Point mutations in a minibinder against guanylate kinase

The target is guanylate kinase from Bacillaceae.

Target sequence: MSGNIIILSGYSASGKNTIINAMDKKHFDLVYLPSVTTRKVRKGESQGNPYTFVTEEEFLQKVKEEEFIEYEEVHGNFYGTPKDTYRQELKAGKTIIKDIDVNGAIHFKEVFGDAVTLVFVQPSDEDALKERLLKRGDDEKDILLRLKRVEYEKSLKSQFDYVVVNDVIAEAVRDVENVVKEVKERNE

Starting binder sequence: QRREEKERIRAIQREASRGYLFLRRKGYSERALDKVFAFAIDAMMKGASFKEFKAKFKKFMKEIKKKR

Predicted starting complex, target first:
Amino acid sequence: MSGNIIILSGYSASGKNTIINAMDKKHFDLVYLPSVTTRKVRKGESQGNPYTFVTEEEFLQKVKEEEFIEYEEVHGNFYGTPKDTYRQELKAGKTIIKDIDVNGAIHFKEVFGDAVTLVFVQPSDEDALKERLLKRGDDEKDILLRLKRVEYEKSLKSQFDYVVVNDVIAEAVRDVENVVKEVKERNE
Amino acid sequence: QRREEKERIRAIQREASRGYLFLRRKGYSERALDKVFAFAIDAMMKGASFKEFKAKFKKFMKEIKKKR
């Protein structure tokens, strides 16, 4: 495959989606591929924007045919990442950008190999991260589980190609855009 | 020595990741997913062999699946 996949991952509260939404995808020639979902279209949405909308029957058939890199169920609706769309864009030499959790990121690397560049997004210090987690949770047991989740996510960081600090969104965006430049130049 | 420790950690991470992805596909709660992470990190810190981890993780996953 001649294209690239850049995966933004890292701690669950790291602002990955915010970075992607703020990037100048047109200037950097980045493709963001919509997920497939079974949830109903909402007012203001359309096919392909923000999702490819399908029926549950259609989704489950795609699961049976192994058309998804990954899929999940959230609140009774399925969400899936289409495998063939990614392959087509890679064959076309495109650079795809995607945000996903650390386990999904490792799975993408297993599926697409050297085409994948893994970016770990984190704050500059753990106290800021802990404060975000404490603000989200009221139950002591839930807070402790989330802290262990941070330790687990940190244990996977060594498998990532880049680390980006997101304390200031504009700086994080610039840093990810620099990663995009480096990845595209690597084949020269 | 260090190579063996890295291989142990990565094997545990890979097995835990498979369990996590399975639960996510089935719509399990964020709390259930967090328990998988806690189980894996506890095993890594205790120095569990991958063989020991795999056996205990299989039982753990069965219990998670029963409770939802």

Nothing here was measured; all structures and outcomes are computed predictions.

Round 1. I41F enlarges a residue in the binder's second helix that rests against target K148 and E151. In summary, the prediction is a setback, and I41 stays. Phenylalanine reaches the same two residues, while binder A16 and L21 pick up contacts with target Y152 and N103, respectively. The contacts do not explain the loss.

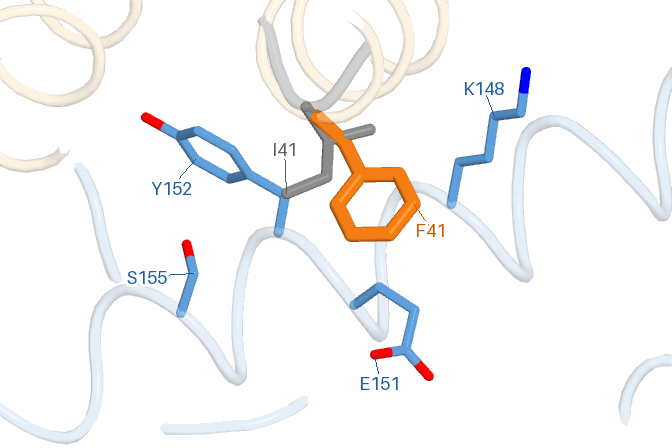
I41F beside target K148, E151 and Y152, with the old side chain gray, the new one orange and target residues blue. Here and below, any dashes link polar atoms that lie close in one sampled model; the text follows the consensus of the predictions, so the two can differ.

Round 2. G27N adds a side chain in the loop between the binder's helices, where glycine just grazes target E73. With this mutation, binding should weaken sharply, so G27 stays. Asparagine lies against E73, but binder R24 loses its backbone hydrogen bond to that residue. The loop may need glycine's small size or backbone freedom.

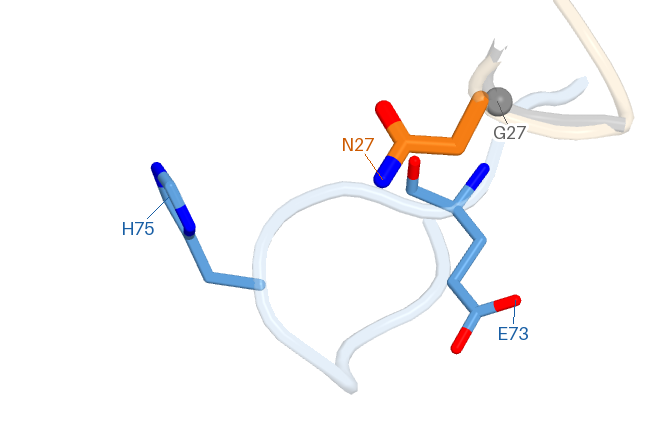
G27N with target E73 and H75.

Round 3. F37D replaces a second-helix ring that lies against target R149 and Y152. The likely result is a large loss in affinity, and the mutation is dropped. No reliable binding arrangement emerges. Aspartate may be too short to replace the ring's packing or to pair well with R149.

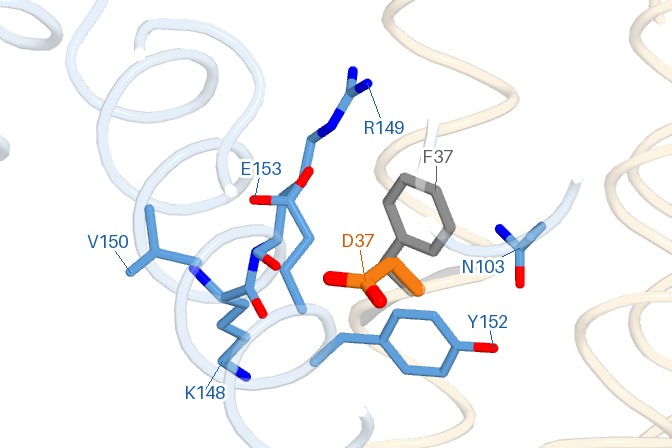
F37D overlaid on the earlier design's pose, near target N103, R149 and Y152.

Round 4. S17E changes a first-helix serine that hydrogen-bonds to target N103, and F37L changes the ring against target R149 and Y152. Predicted affinity declines from that of the working design, and neither is kept. Leucine retains both partners, but E17 loses the hydrogen bond and approaches the like-charged target E110. Binder Q13 also loses its bonds to target Y152 and S155. Repulsion or these lost bonds may outweigh a new salt bridge from binder R14 to E110, though the two mutations' effects cannot be separated.

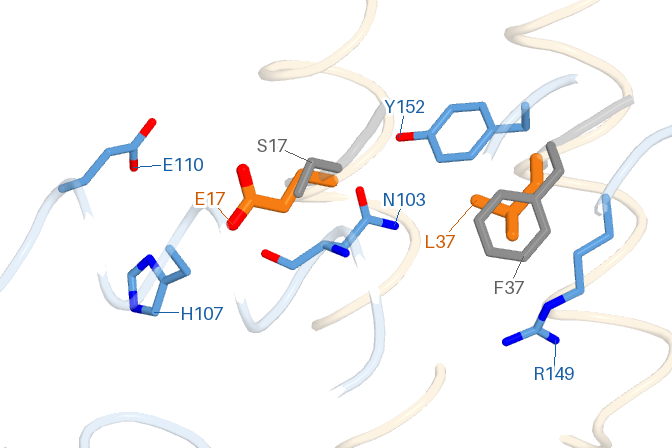
S17E and F37L with target N103, E110, R149 and Y152.

Round 5. R10Y alters a first-helix residue at the fringe of target Q159, and E30V alters a second-helix glutamate salt-bridged to target R149. Introducing the pair is expected to lower binding, so both are discarded. Tyrosine settles against Q159, while valine scarcely reaches R149. The missing salt bridge is a plausible cause, although R10Y may contribute.

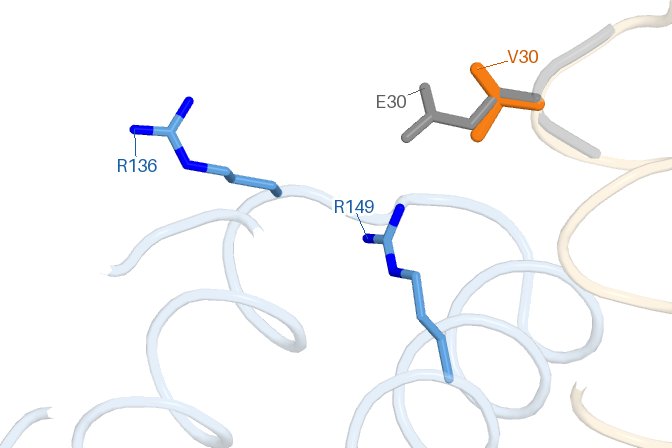
E30V with target R136 and R149.

Round 6. S17A removes the hydroxyl through which binder S17 bonds to target N103. Modelled engagement of the target strengthens, and this variant becomes the working design. Alanine still sits against N103, although that hydrogen bond is gone, as is the backbone bond from binder Q13 to target Y152. The contacts show no obvious gain. Alanine favors helices and costs less to shield from water than serine, which may account for the result.

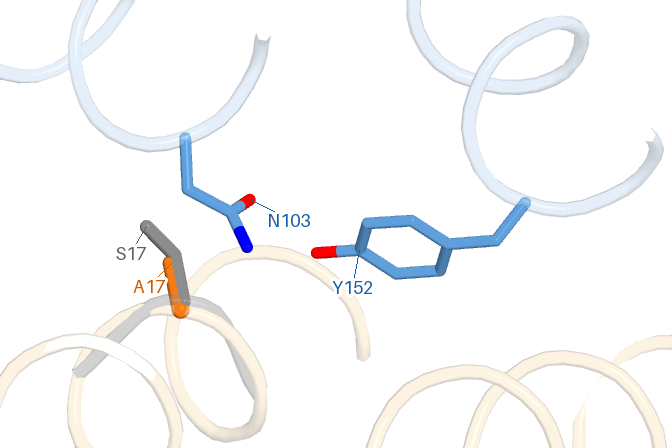
S17A with target N103 and Y152.

Round 7. A17V and L21E change first-helix residues that touch target N103 and H107, respectively. In summary, the pair is a major predicted setback and is rejected. Valine still meets N103, but E21 loses the H107 contact and lies near target E70. Repulsion between the glutamates is a likely cost, and valine's poorer fit to a helix could add to it.

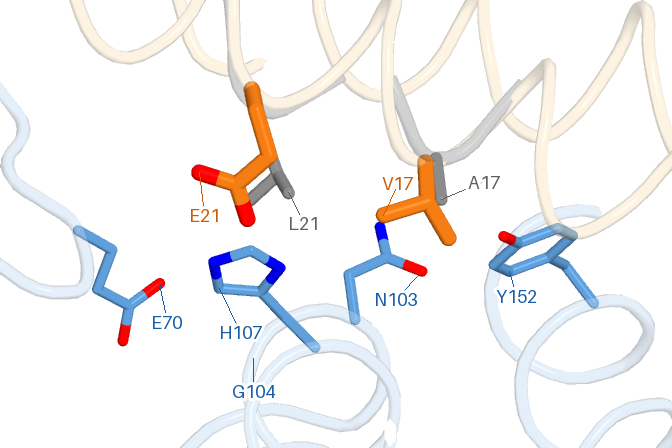
A17V and L21E with target E70, N103 and H107.

Round 8. A40R lengthens a second-helix residue whose methyl group meets target Y152. When it is applied, binding should weaken greatly, so A40 stays. The variant has no dependable placement on the target. There is probably too little room beside Y152 for arginine.

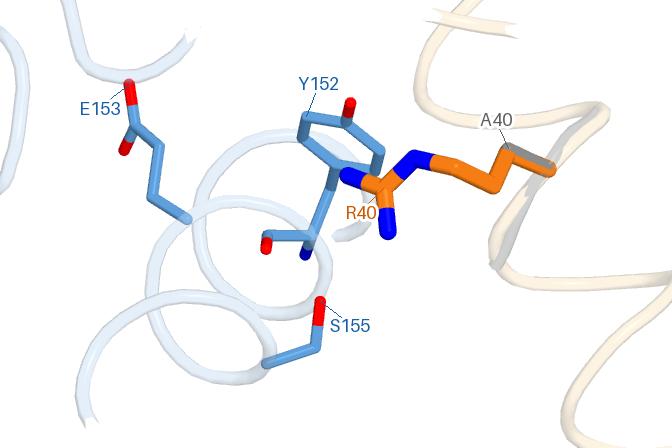
A40R overlaid on the earlier design's pose, near target Y152, E153 and S155.

Round 9. K6E reverses a charge early in the first helix, at a position with no lasting target contact. It probably makes no real difference to predicted affinity, and the working design keeps K6. Glutamate finds no partner either, consistent with a position outside the interface.

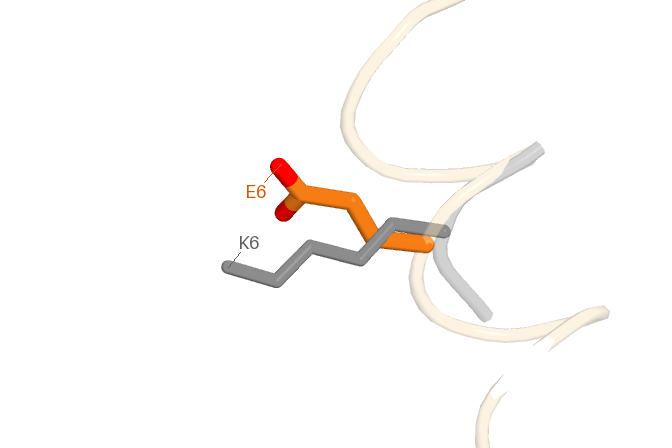
K6E, with no target residue near enough to be drawn.

Round 10. E30R reverses the charge of the binder glutamate paired with target R149. Predicted affinity falls far below that of the working design, and E30 is retained. The new arginine sits close to R149, so an attraction presumably becomes a repulsion. Together with round 5, this suggests that position 30 needs a negative charge.

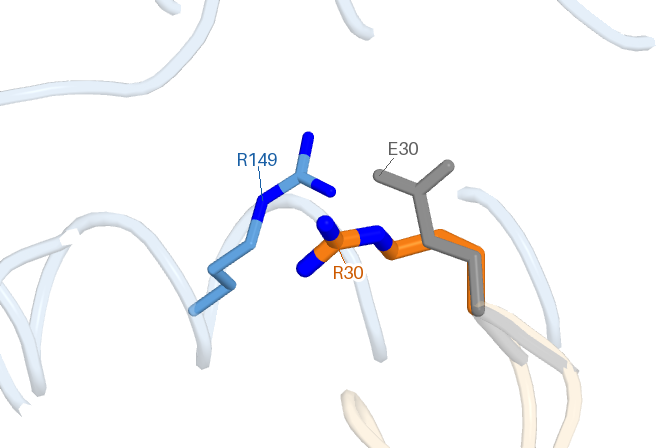
E30R with target R149.

Round 11. A40M places a long, uncharged side chain where binder A40 touches target Y152. Introducing it is expected to lower binding severely, and it is discarded. The model cannot settle on a bound arrangement. Since methionine and arginine both fare badly here, size seems a better explanation than charge.

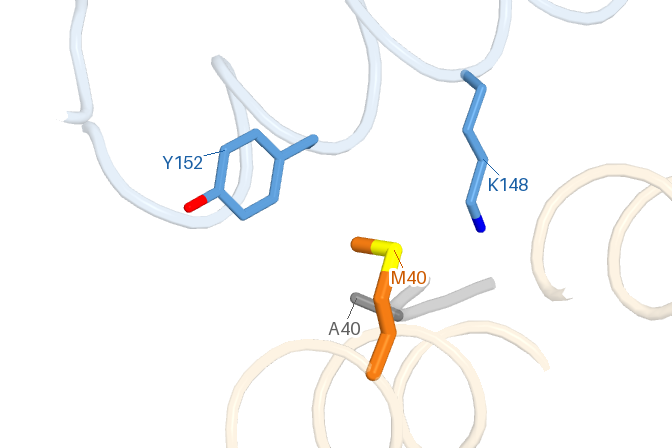
A40M with target K148 and Y152.

Round 12. R25V shortens a first-helix residue that lies against Y71, on a target strand. Modelled engagement wanes drastically, so R25 stays. No trustworthy complex is obtained. Arginine can lay its long chain and flat, charged tip along an aromatic ring, a contact that valine probably cannot reproduce.

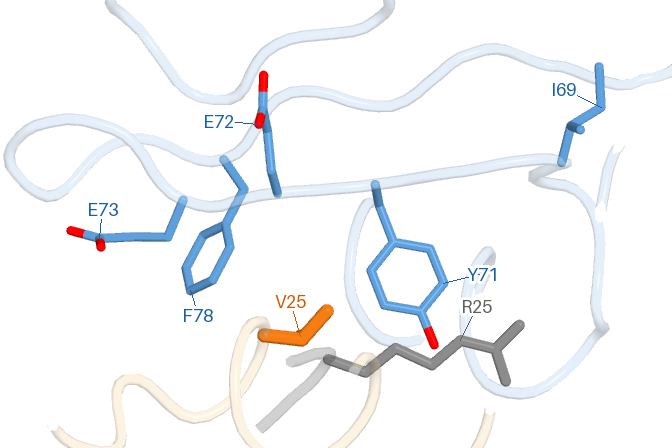
R25V with target I69, Y71 and E73.

Round 13. A17N changes the binder alanine against target N103, and R25Y changes the arginine against target Y71. In summary, the prediction is a large setback, and neither is kept. Yet N17 hydrogen-bonds to N103, including its backbone, and Y25 both bonds to and rests on Y71. Binder Y20 loses its packing on target D101, but the contacts offer no clear explanation for so large a drop. Added hydrogen bonds need not repay the cost of taking polar groups out of water.

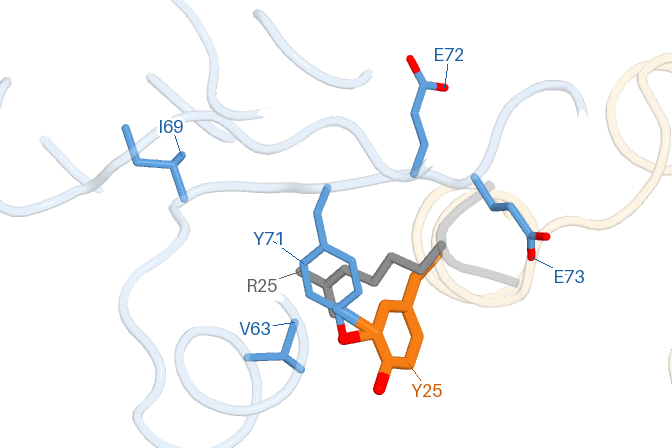
R25Y with target I69, Y71 and E73.

Round 14. R24Y replaces a first-helix arginine that forms salt bridges with target E72 and D101 and a backbone bond with E73. G27F replaces the loop glycine at the edge of E73. With both applied, binding should weaken dramatically, and the pair is rejected. The binder's position on the target becomes uncertain. Lost charge pairing, a crowded loop or both could be responsible.

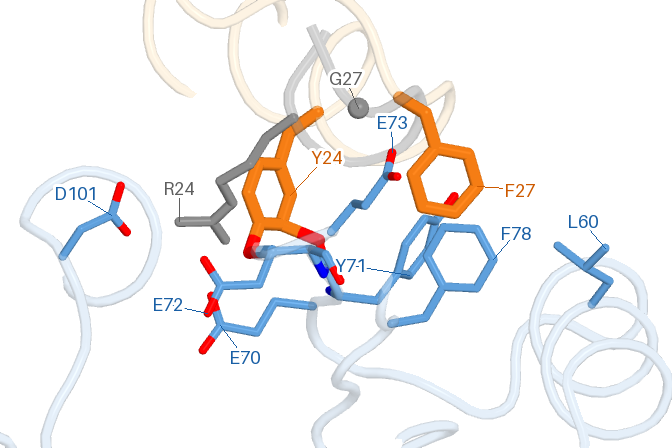
R24Y and G27F with target E70, E72, E73 and D101.

Round 15. R24Y alone changes the binder arginine that bridges target E72 and D101. The likely result is a steep loss in affinity, so R24 stays. Again no reliable complex forms in the model, showing that this mutation is damaging even without G27F. Neutral tyrosine presumably cannot satisfy this acidic patch.

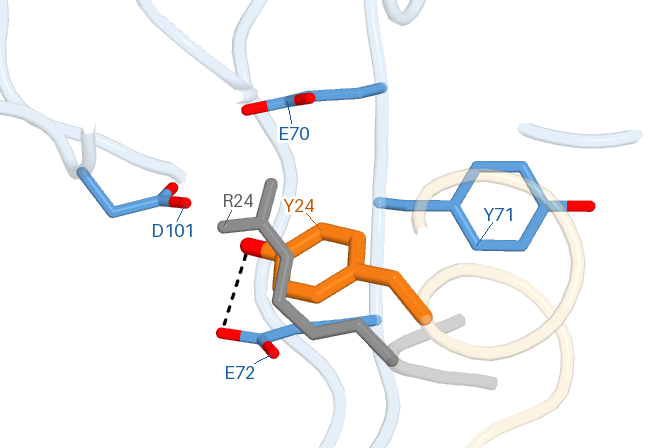
R24Y with target E70, E72 and D101.

Round 16. D34M changes a second-helix aspartate that touches target L145 and forms a salt bridge with R149. F37E changes the ring against target R149 and Y152. Predicted affinity rises far above that of the working design, and both mutations are carried forward. Methionine spreads across target L145, R146 and R149. E37 keeps the ring's two partners, takes over the salt bridge to R149 and hydrogen-bonds to target N103, while binder Y20 loses its bond to target D101. The pair appears to improve nonpolar packing while preserving charge pairing, though neither mutation is tested alone. Glutamate's extra carbon may supply the reach that aspartate lacks in round 3, but that variant also still has D34.

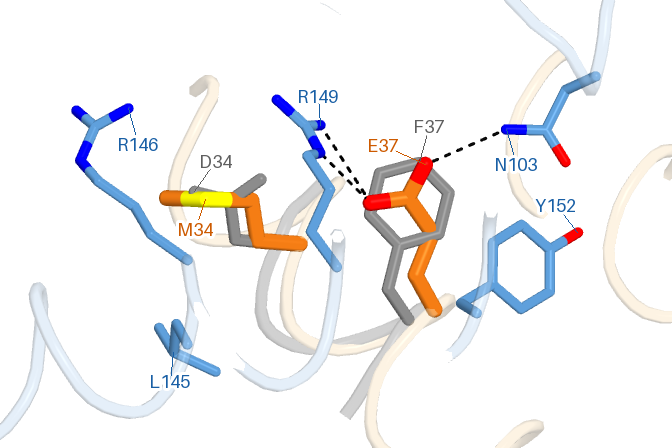
D34M and F37E with target N103, L145, R146, R149 and Y152.

Round 17. R25K changes the binder arginine against target Y71, and E30V changes the glutamate paired with target R149. Introducing both is expected to lower binding greatly, and they are discarded. The model finds no convincing way to seat the binder. Lysine keeps the charge but lacks arginine's flat tip, and valine cannot form a salt bridge, so either could contribute.

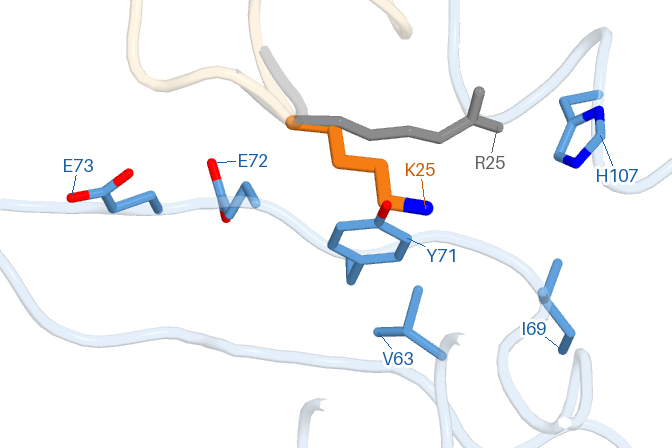
R25K overlaid on the earlier design's pose, near target I69, Y71 and E73.

The best design comes from round 16 and carries S17A, D34M and F37E. It is predicted to bind far better than the starting binder, with a confidently modelled interface.

Final binder sequence: QRREEKERIRAIQREAARGYLFLRRKGYSERALMKVEAFAIDAMMKGASFKEFKAKFKKFMKEIKKKR

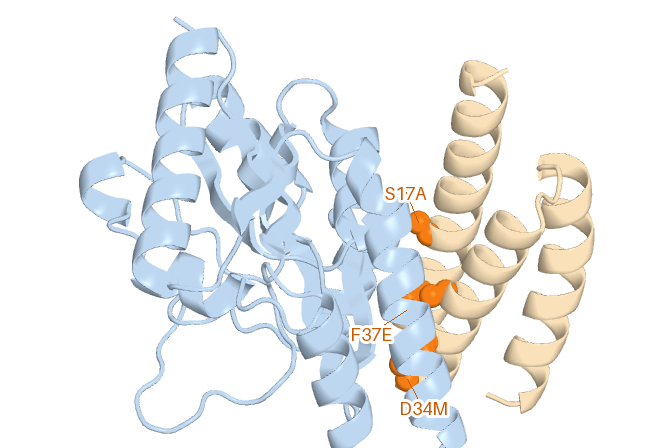
The final complex, with the target pale blue, the binder pale orange and side chains that differ from the start as orange spheres.

The predictions favor a binder that matches two oppositely charged regions of the target. On the first helix, R24 pairs with target E72 and D101, while R25 lies against target Y71. Alanine is favored at binder position 17, beside target N103, and leucine at 21 covers target H107. On the second helix, glutamates at 30 and 37 pair with target R149, and methionine at 34, favored together with E37, covers target L145 and R146. Binder A40, I41 and M44 gather around target Y152. Binder Q13, Y20, R31 and D42 also make contacts, but their importance is untested.

The predictions disfavor long side chains at binder position 40, positive charge at 30, aspartate at 37, phenylalanine at 41, and replacing R24, R25 or the loop's G27. Acidic residues at 17 and 21, near target E110 and E70, also look unfavorable, though they appear only in paired mutations. Overall, side chains of fitting size and complementary charge seem to matter more than extra hydrogen bonds.